# Minibinder replacements against a Shewanella FlgN family protein

Target, a FlgN family protein from Shewanella: MVKPVSQSNKRELVMGLVKGIRQDIEDYRQLKSLLNRQRELMQRRDNQGLNEHNKLQSSLCNSLMVKASDRGLLLQDLGFAGDASGMQALIARLPKASSEQVANLWDNLLGLVRESKQINEDNGKLLVAQQEVINQLLNPSNELAIDYGDLR

Starting binder: EEEEEEEEEEEEKEAKKLAKKLVKKFEKSKDKSFKKLLKKLLKIIKDSVKQVDKSSDRGRWQLKQFILLAILHLKIAYLQYLNDDD

Predicted structure:
Amino acid sequence: MVKPVSQSNKRELVMGLVKGIRQDIEDYRQLKSLLNRQRELMQRRDNQGLNEHNKLQSSLCNSLMVKASDRGLLLQDLGFAGDASGMQALIARLPKASSEQVANLWDNLLGLVRESKQINEDNGKLLVAQQEVINQLLNPSNELAIDYGDLR
Amino acid sequence: EEEEEEEEEEEEKEAKKLAKKLVKKFEKSKDKSFKKLLKKLLKIIKDSVKQVDKSSDRGRWQLKQFILLAILHLKIAYLQYLNDDD
Repeated sequence: MVKPVSQSNKRELVMGLVKGIRQDIEDYRQLKSLLNRQRELMQRRDNQGLNEHNKLQSSLCNSLMVKASDRGLLLQDLGFAGDASGMQALIARLPKASSEQVANLWDNLLGLVRESKQINEDNGKLLVAQQEVINQLLNPSNELAIDYGDLR
Repeated sequence: EEEEEEEEEEEEKEAKKLAKKLVKKFEKSKDKSFKKLLKKLLKIIKDSVKQVDKSSDRGRWQLKQFILLAILHLKIAYLQYLNDDD
């Protein structure tokens, strides 16, 4: 059930949204750093290093997913769609100074999302290439008898 | 020991579900390279999950690493979707 939002409650919800975006900006900077390290570990085929690294990256990703969902709920509580179109609608309705501040933070976050997407796609392509090599070695029709634990 | 193994199986099943969900959500995307990558990641997860039961302990560990990497890539793709930057 959706309740009407008072002016003071609306201010608190917007402040929470801004705080969340600032936190996500810092977390995406950390995510970019982790993605660059992941690529390095993948290139060296350091599977043990990847095991420890992946725990850190997975935890950060999970946190970011929860916060993105929470942001959508905040937008809905403010009476907007719970997605980027709702964010743009909110920005358009804020007083000019607040609108500019939120727009700048949102644009900063989206830039980091695009940068991390590019690194992630590059890492994903590396993973696919490495898996294609391993699939050939693991194919029962291969003449090599290969234990999975012996693969690099 | 048994808790860790059950967690790994649950993560593998959730990865497959997430991959299918993302492939479906991005079917209309104009980013053909991204869609192709998502489909390849889904295939890696499906094939690795099928091979886990047939694998030695070391092979199972290696397959786990590929599944986890694929999950991480899919989670970042999902973050992009949640931020609507397609």

All structures and effects on binding described here were computed predictions, not measurements.

## Helix 3 and neighboring helix 2

The mutant L63F, K75M, N83Q was far inferior by the score to the baseline, the running best design, and could not be placed reliably on the target. Binder Leu63 had made no lasting contact, but Lys75 had hydrogen-bonded to target Ser58 and Asn62, and Asn83 to target Tyr28 and Arg71. Methionine cannot supply lysine's bonds, though no single replacement could be blamed.

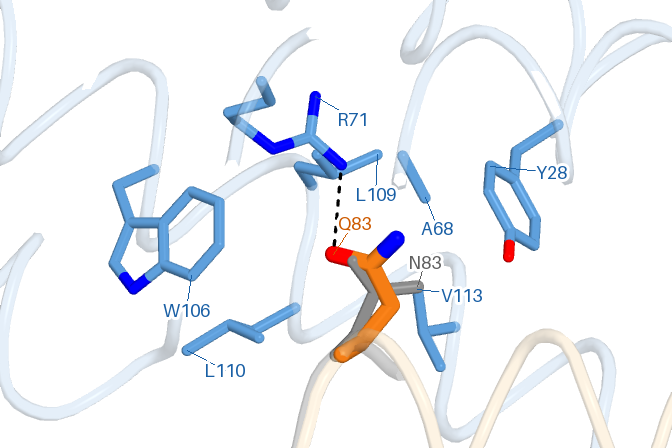
N83Q near target Tyr28, Arg71 and Val113, with the old side chain gray, the new one orange and target residues blue. Here and below, any dashes link polar atoms that lie close in one sampled model; only those that persist from model to model count as bonds in the text.

H73Y was predicted to be neutral. Tyrosine kept the backbone hydrogen bond to target Asn120 and packing on Asn120 and Gly124, but lost histidine's second bond and its contacts with Asn123 and Leu127. Those extra contacts apparently counted for little.

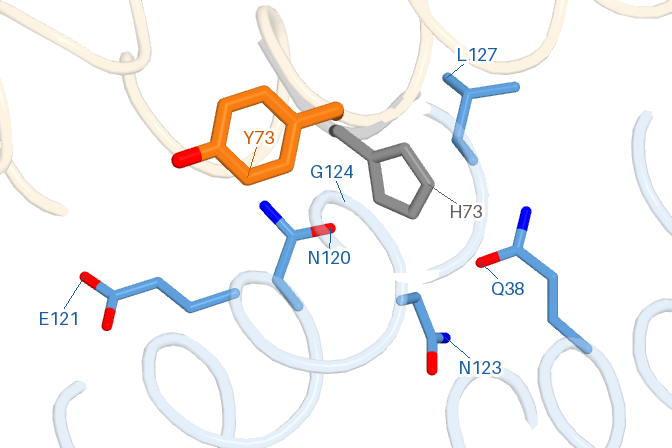
H73Y beside target Asn120, Asn123, Gly124 and Leu127.

Combining K40M, L79K and Q80E was computed to be highly unfavorable, with no dependable binding pose. Binder Lys40 had rested on target Val128, Leu79 on Tyr28, Leu64 and Met65, and Gln80 on Val113 and Lys117. Placing a charge in Leu79's hydrophobic surroundings was one plausible cause.

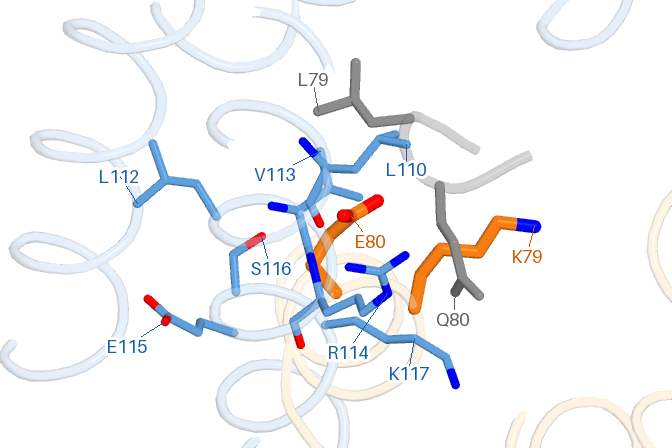
L79K and Q80E, laid onto the earlier design's pose, with target Val113, Ser116 and Lys117.

For G59L, F66E and L69K together, the prediction was essentially unchanged. Binder Leu59 reached target Leu138, while Glu66 only grazed Leu127, Gln131 and Ile134, against which phenylalanine had packed. Lys69 kept target Leu127 but lost Gln38 and Leu50. Either this patch tolerated charge or the new leucine compensated.

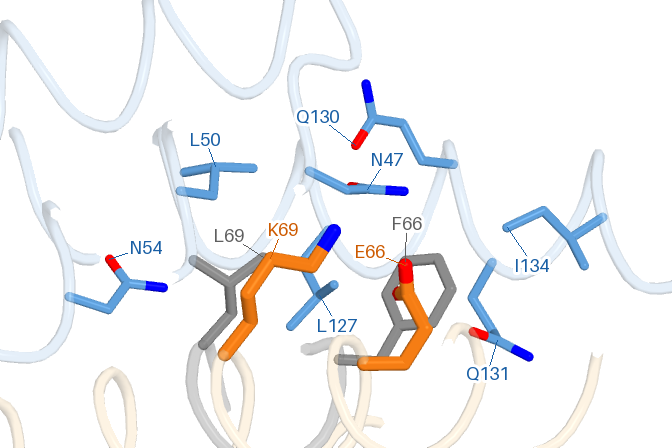
L69K and F66E near target Leu50, Leu127, Gln131 and Ile134.

The mutant K40M, L41F, A70K was predicted to be strongly deleterious and gave no trustworthy complex. Binder Leu41 and Ala70 had both just brushed target Leu127, so larger side chains may have crowded the site. K40M, at target Val128, had now appeared in two such mutants, though never alone.

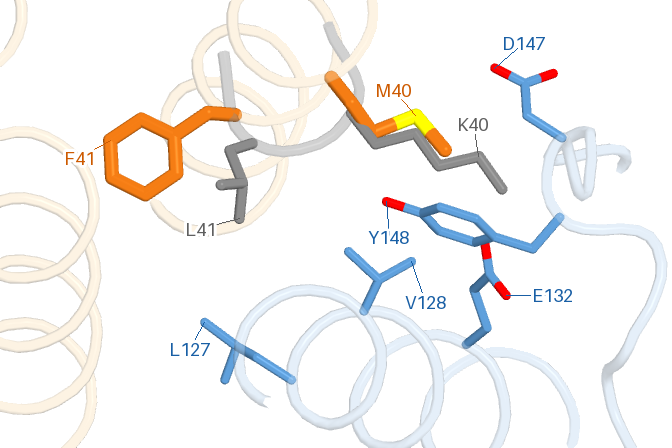
K40M and L41F near target Leu127 and Val128.

L69Y, K75P and I76H together were also far inferior by the score, leaving the pose uncertain. The original binder residues had contacted target Gln38, Leu50 and Leu127 (Leu69), Ser58 and Asn62 (Lys75), and Leu35, Cys61 and Asn120 (Ile76). Proline was a likely culprit, since it disrupts helices and could not form lysine's hydrogen bonds.

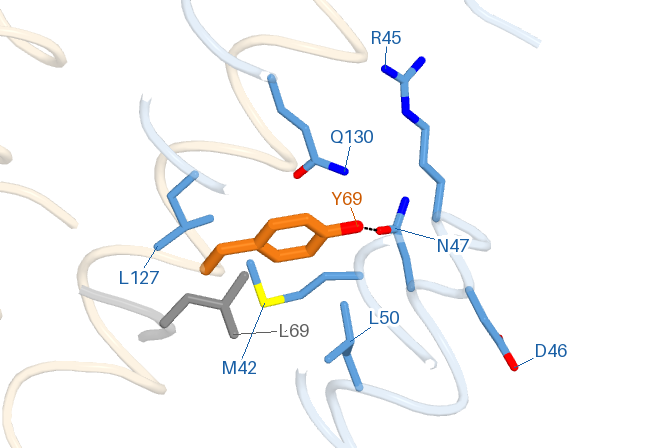
L69Y among target Met42, Leu50 and Leu127.

## The face toward target Tyr28, Gln57 and Asn120

L79M made no appreciable difference to the prediction. Methionine retained leucine's packing on target Tyr28, Leu64 and Met65 and added Cys61, suggesting that a flexible aliphatic chain fitted about as well.

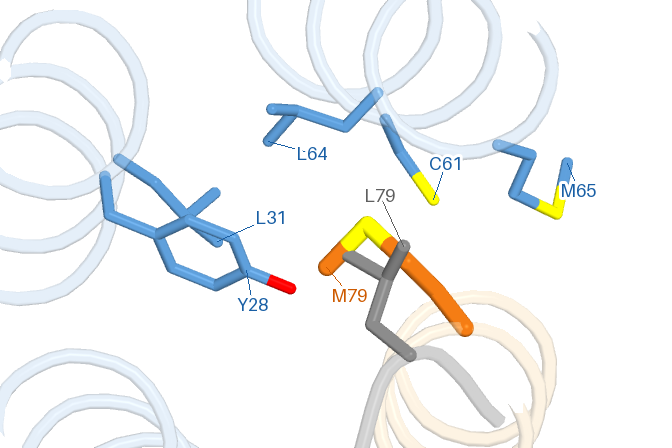
L79M with target Tyr28, Cys61, Leu64 and Met65.

I76D was computed to be favorable and became the baseline. Isoleucine had packed against target Leu35, Cys61 and Asn120. Aspartate kept only Asn120 from that set but formed a hydrogen bond to Gln57. A short carboxylate probably suited the two nearby target amides better than a branched hydrocarbon did.

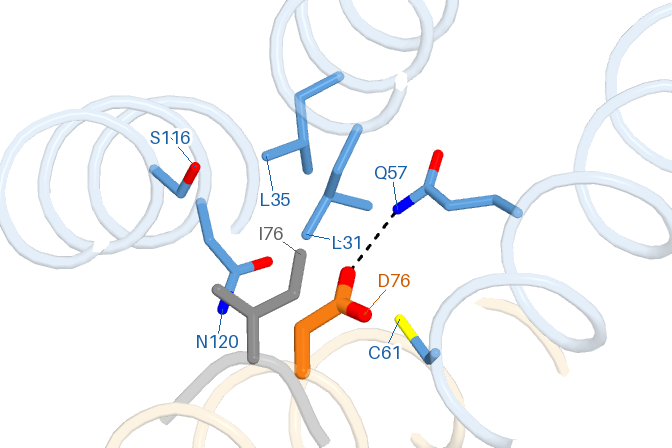
I76D near target Leu35, Gln57, Cys61 and Asn120.

The mutant F34S, H73M, Q80F was predicted to be beneficial, and all three replacements were carried forward. Binder Ser34 traded phenylalanine's packing on target Lys117 and Glu121 for a hydrogen bond to Glu121. Met73 kept the backbone bond to target Asn120, lost the other bond, and extended its packing to Met42 and Leu127. Phe80 retained target Val113 and Lys117 and added Tyr28, Leu31, Ser116 and Asn120, while binder Asp76 stopped packing on Asn120. Broader nonpolar coverage may have helped, but the contributions were not separated.

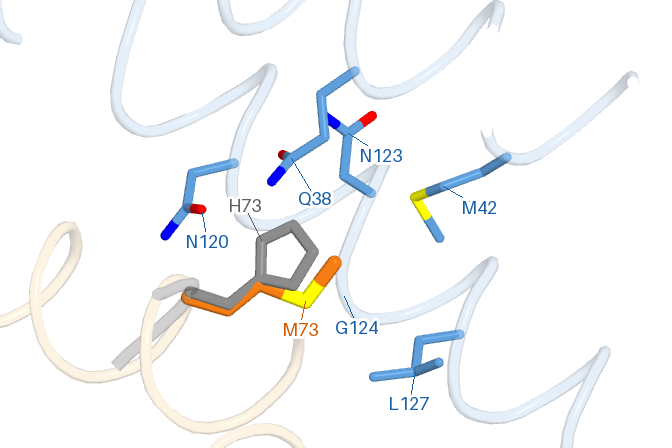
H73M with target Met42, Asn120, Asn123, Gly124 and Leu127.

## The ends and flanks of helix 3

N83T was predicted to be neutral and was not kept. Threonine preserved the hydrogen bond to target Arg71 and the contact with Val113, lost the bond to Tyr28, and touched Trp106. Binder Asp84 gained packing on target Leu110 and a salt bridge to Arg114, but binder Asp85 came close to the like-charged target Asp83. Gains and losses seemed to cancel.

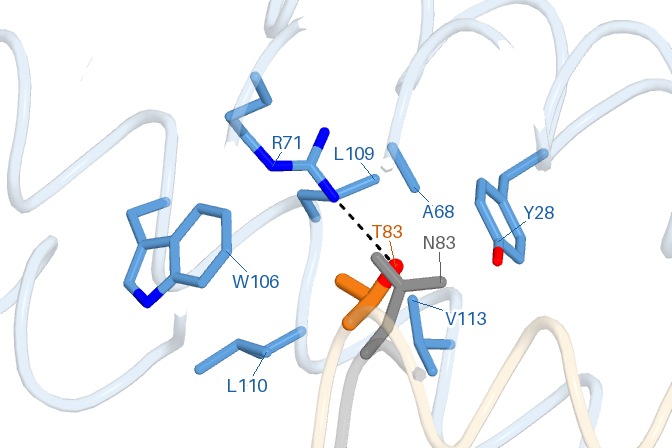
N83T near target Tyr28, Arg71, Trp106 and Val113.

K64R scored level with the baseline. Neither lysine nor arginine contacted the target consistently, and the positive charge was conserved.

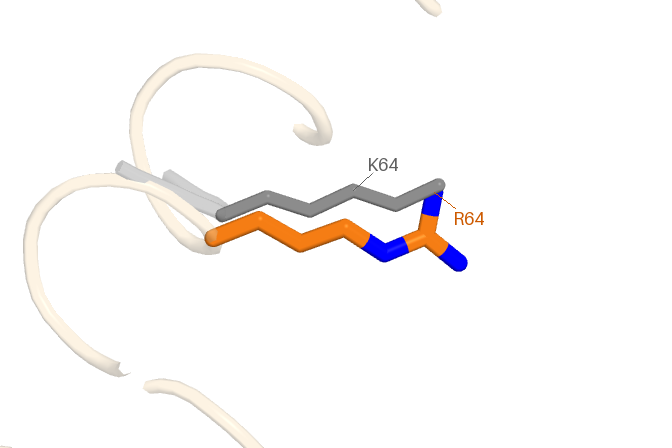
K64R, with no target residue close enough to be drawn.

L79F was computed to be highly unfavorable. Phenylalanine touched the same target residues as leucine (Tyr28, Cys61, Leu64 and Met65), but binder Lys75 lost its hydrogen bond to target Ser58 and its packing on Cys61 and Met65. A new salt bridge from binder Asp84 to target Arg114 did not compensate. Since methionine had been tolerated, the rigid ring probably fitted poorly and shifted the helix.

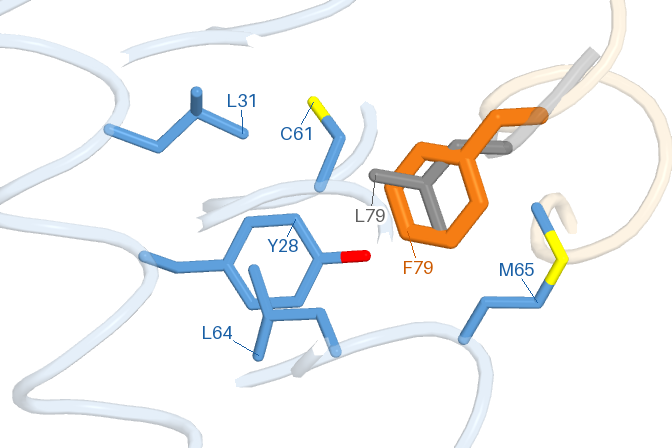
L79F against target Tyr28, Cys61, Leu64 and Met65.

With K50Q, Q65N and D76S, the computed result hardly moved. Binder position 50 stayed away from the target, and Asn65 packed on target Asn47 as glutamine had. Ser76 lost the hydrogen bond to target Gln57 and only skimmed Gln57, Cys61 and Asn120. That bond alone therefore seemed not to explain aspartate's earlier advantage; being small and polar may have mattered more.

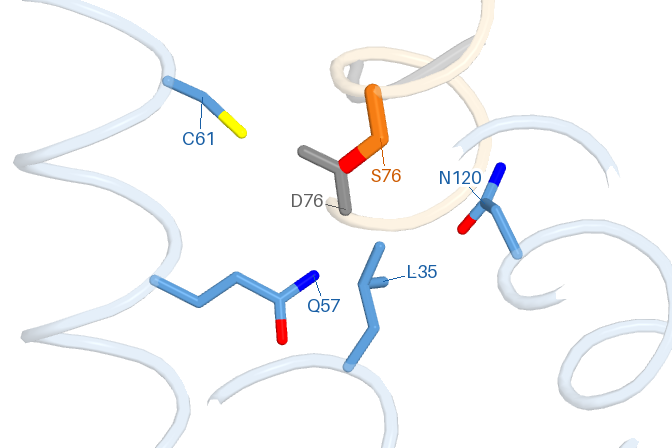
D76S near target Gln57, Cys61 and Asn120.

The mutant S29T, M73Y, D76T was inferior by the score. Binder position 29 remained out of contact. Tyr73 kept its backbone bond to target Asn120 but lost methionine's packing on Met42, Asn123 and Leu127. Thr76 still bonded to target Gln57 and, like the original isoleucine, packed on Cys61 and Asn120. Binder Ile44 also lost target Leu127, while Leu41 gained Val128. Thinner coverage of Leu127 or renewed branching at position 76 could have been responsible.

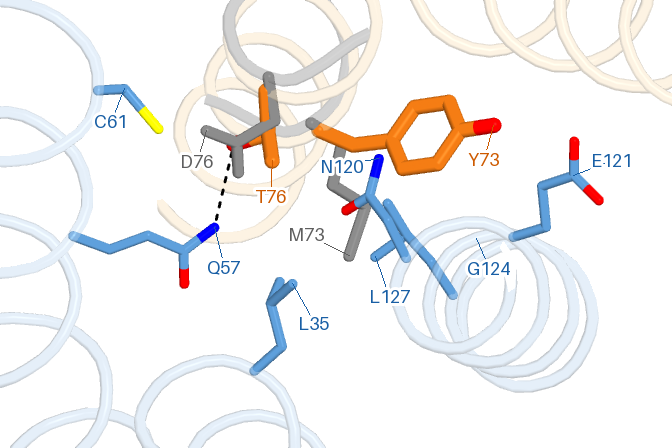
M73Y and D76T with target Gln57, Cys61, Asn120, Gly124 and Leu127.

Trimming a side chain with F66A had no clear predicted effect. Phenylalanine had packed on target Leu127 and Ile134, whereas alanine only grazed Leu127 and Gln131. As the earlier glutamate had suggested, the ring appeared dispensable.

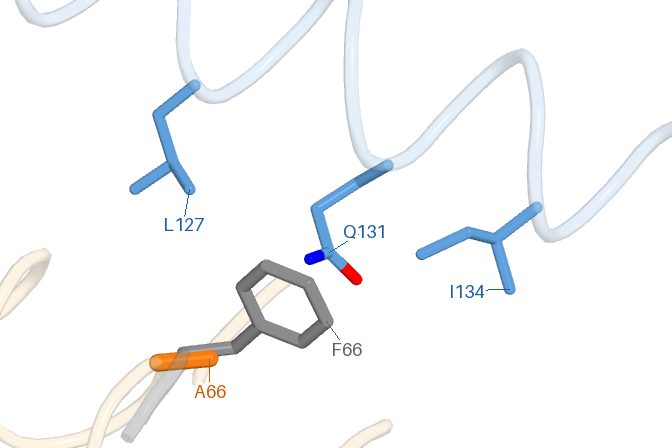
F66A beside target Leu127, Gln131 and Ile134.

F26Y, W61E and N83T together were superior by the score and formed the new baseline. Binder Tyr26 hydrogen-bonded to target Lys117, where phenylalanine, lacking the hydroxyl, had made no lasting contact. Glu61 gave up tryptophan's packing on target Asn47. Thr83 again exchanged the bond to target Tyr28 for contact with Trp106. Binder Gln65 also gained target Leu50, and Asp84 gained Leu110 and Arg114. Because N83T alone had been neutral, the benefit probably required at least one of the other two replacements.

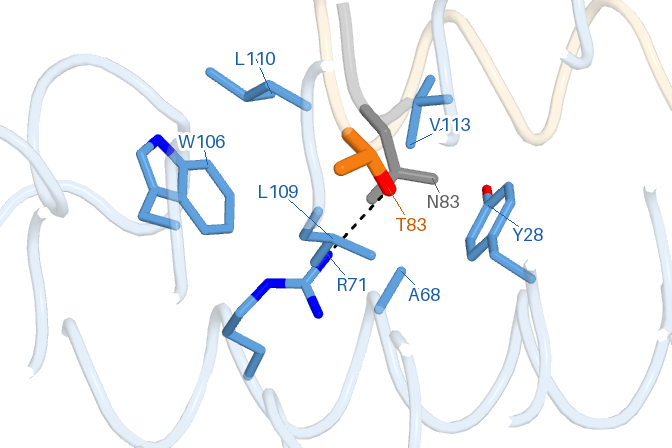
N83T with target Tyr28, Arg71, Trp106, Leu110 and Val113.

D85N was predicted to be neutral and was not adopted. It removed the like-charge pairing with target Asp83, leaving a faint contact with Ala84, while binder Leu82 lost its packing on target Met65. Repulsion at this terminal loop apparently mattered little.

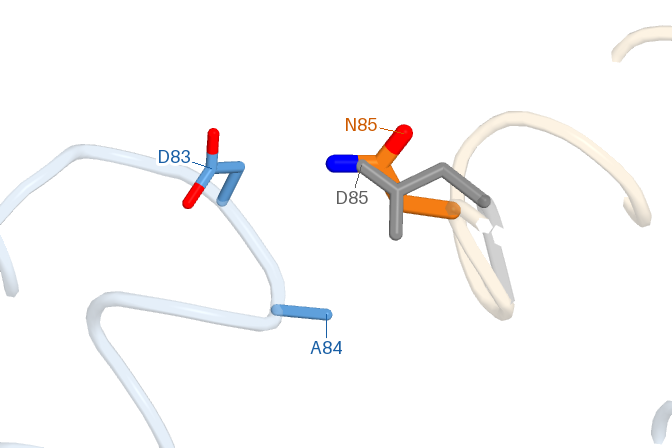
D85N near target Asp83 and Ala84.

## The whole interface

The best design carried F26Y, F34S, W61E, H73M, I76D, Q80F and N83T. It was far superior to the starting binder by the score, and its interface was predicted with confidence.

Final binder: EEEEEEEEEEEEKEAKKLAKKLVKKYEKSKDKSSKKLLKKLLKIIKDSVKQVDKSSDRGREQLKQFILLAILMLKDAYLFYLTDDD

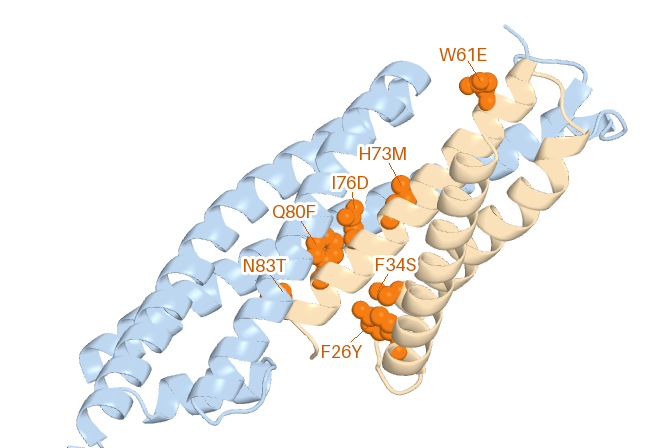
The whole final complex, with the target pale blue, the binder pale orange and side chains that differ from the start as orange spheres.

The predictions favored an interface carried mainly by binder helix 3. The clearest preferences were leucine or methionine at position 79, against target Tyr28, Leu64 and Met65, and a small polar residue at 76, facing target Gln57, with aspartate best supported. Binder Lys75, bonded to target Ser58 and Asn62, also appeared worth keeping.

Other features were favored only in combination: binder Met73 reaching target Met42 and Leu127, Phe80 spanning target Tyr28 to Lys117, and the hydroxyls of Tyr26 and Ser34 bonding to target Lys117 and Glu121. Binder position 83 accepted asparagine or threonine against target Arg71, and positions 64, 66 and 85 tolerated the replacements tried.

The predictions most clearly disfavored phenylalanine at binder position 79. On evidence from combined mutants only, they also argued against lysine at 79, proline or methionine at 75, methionine at 40, and added bulk at 41 and 70 beside target Leu127.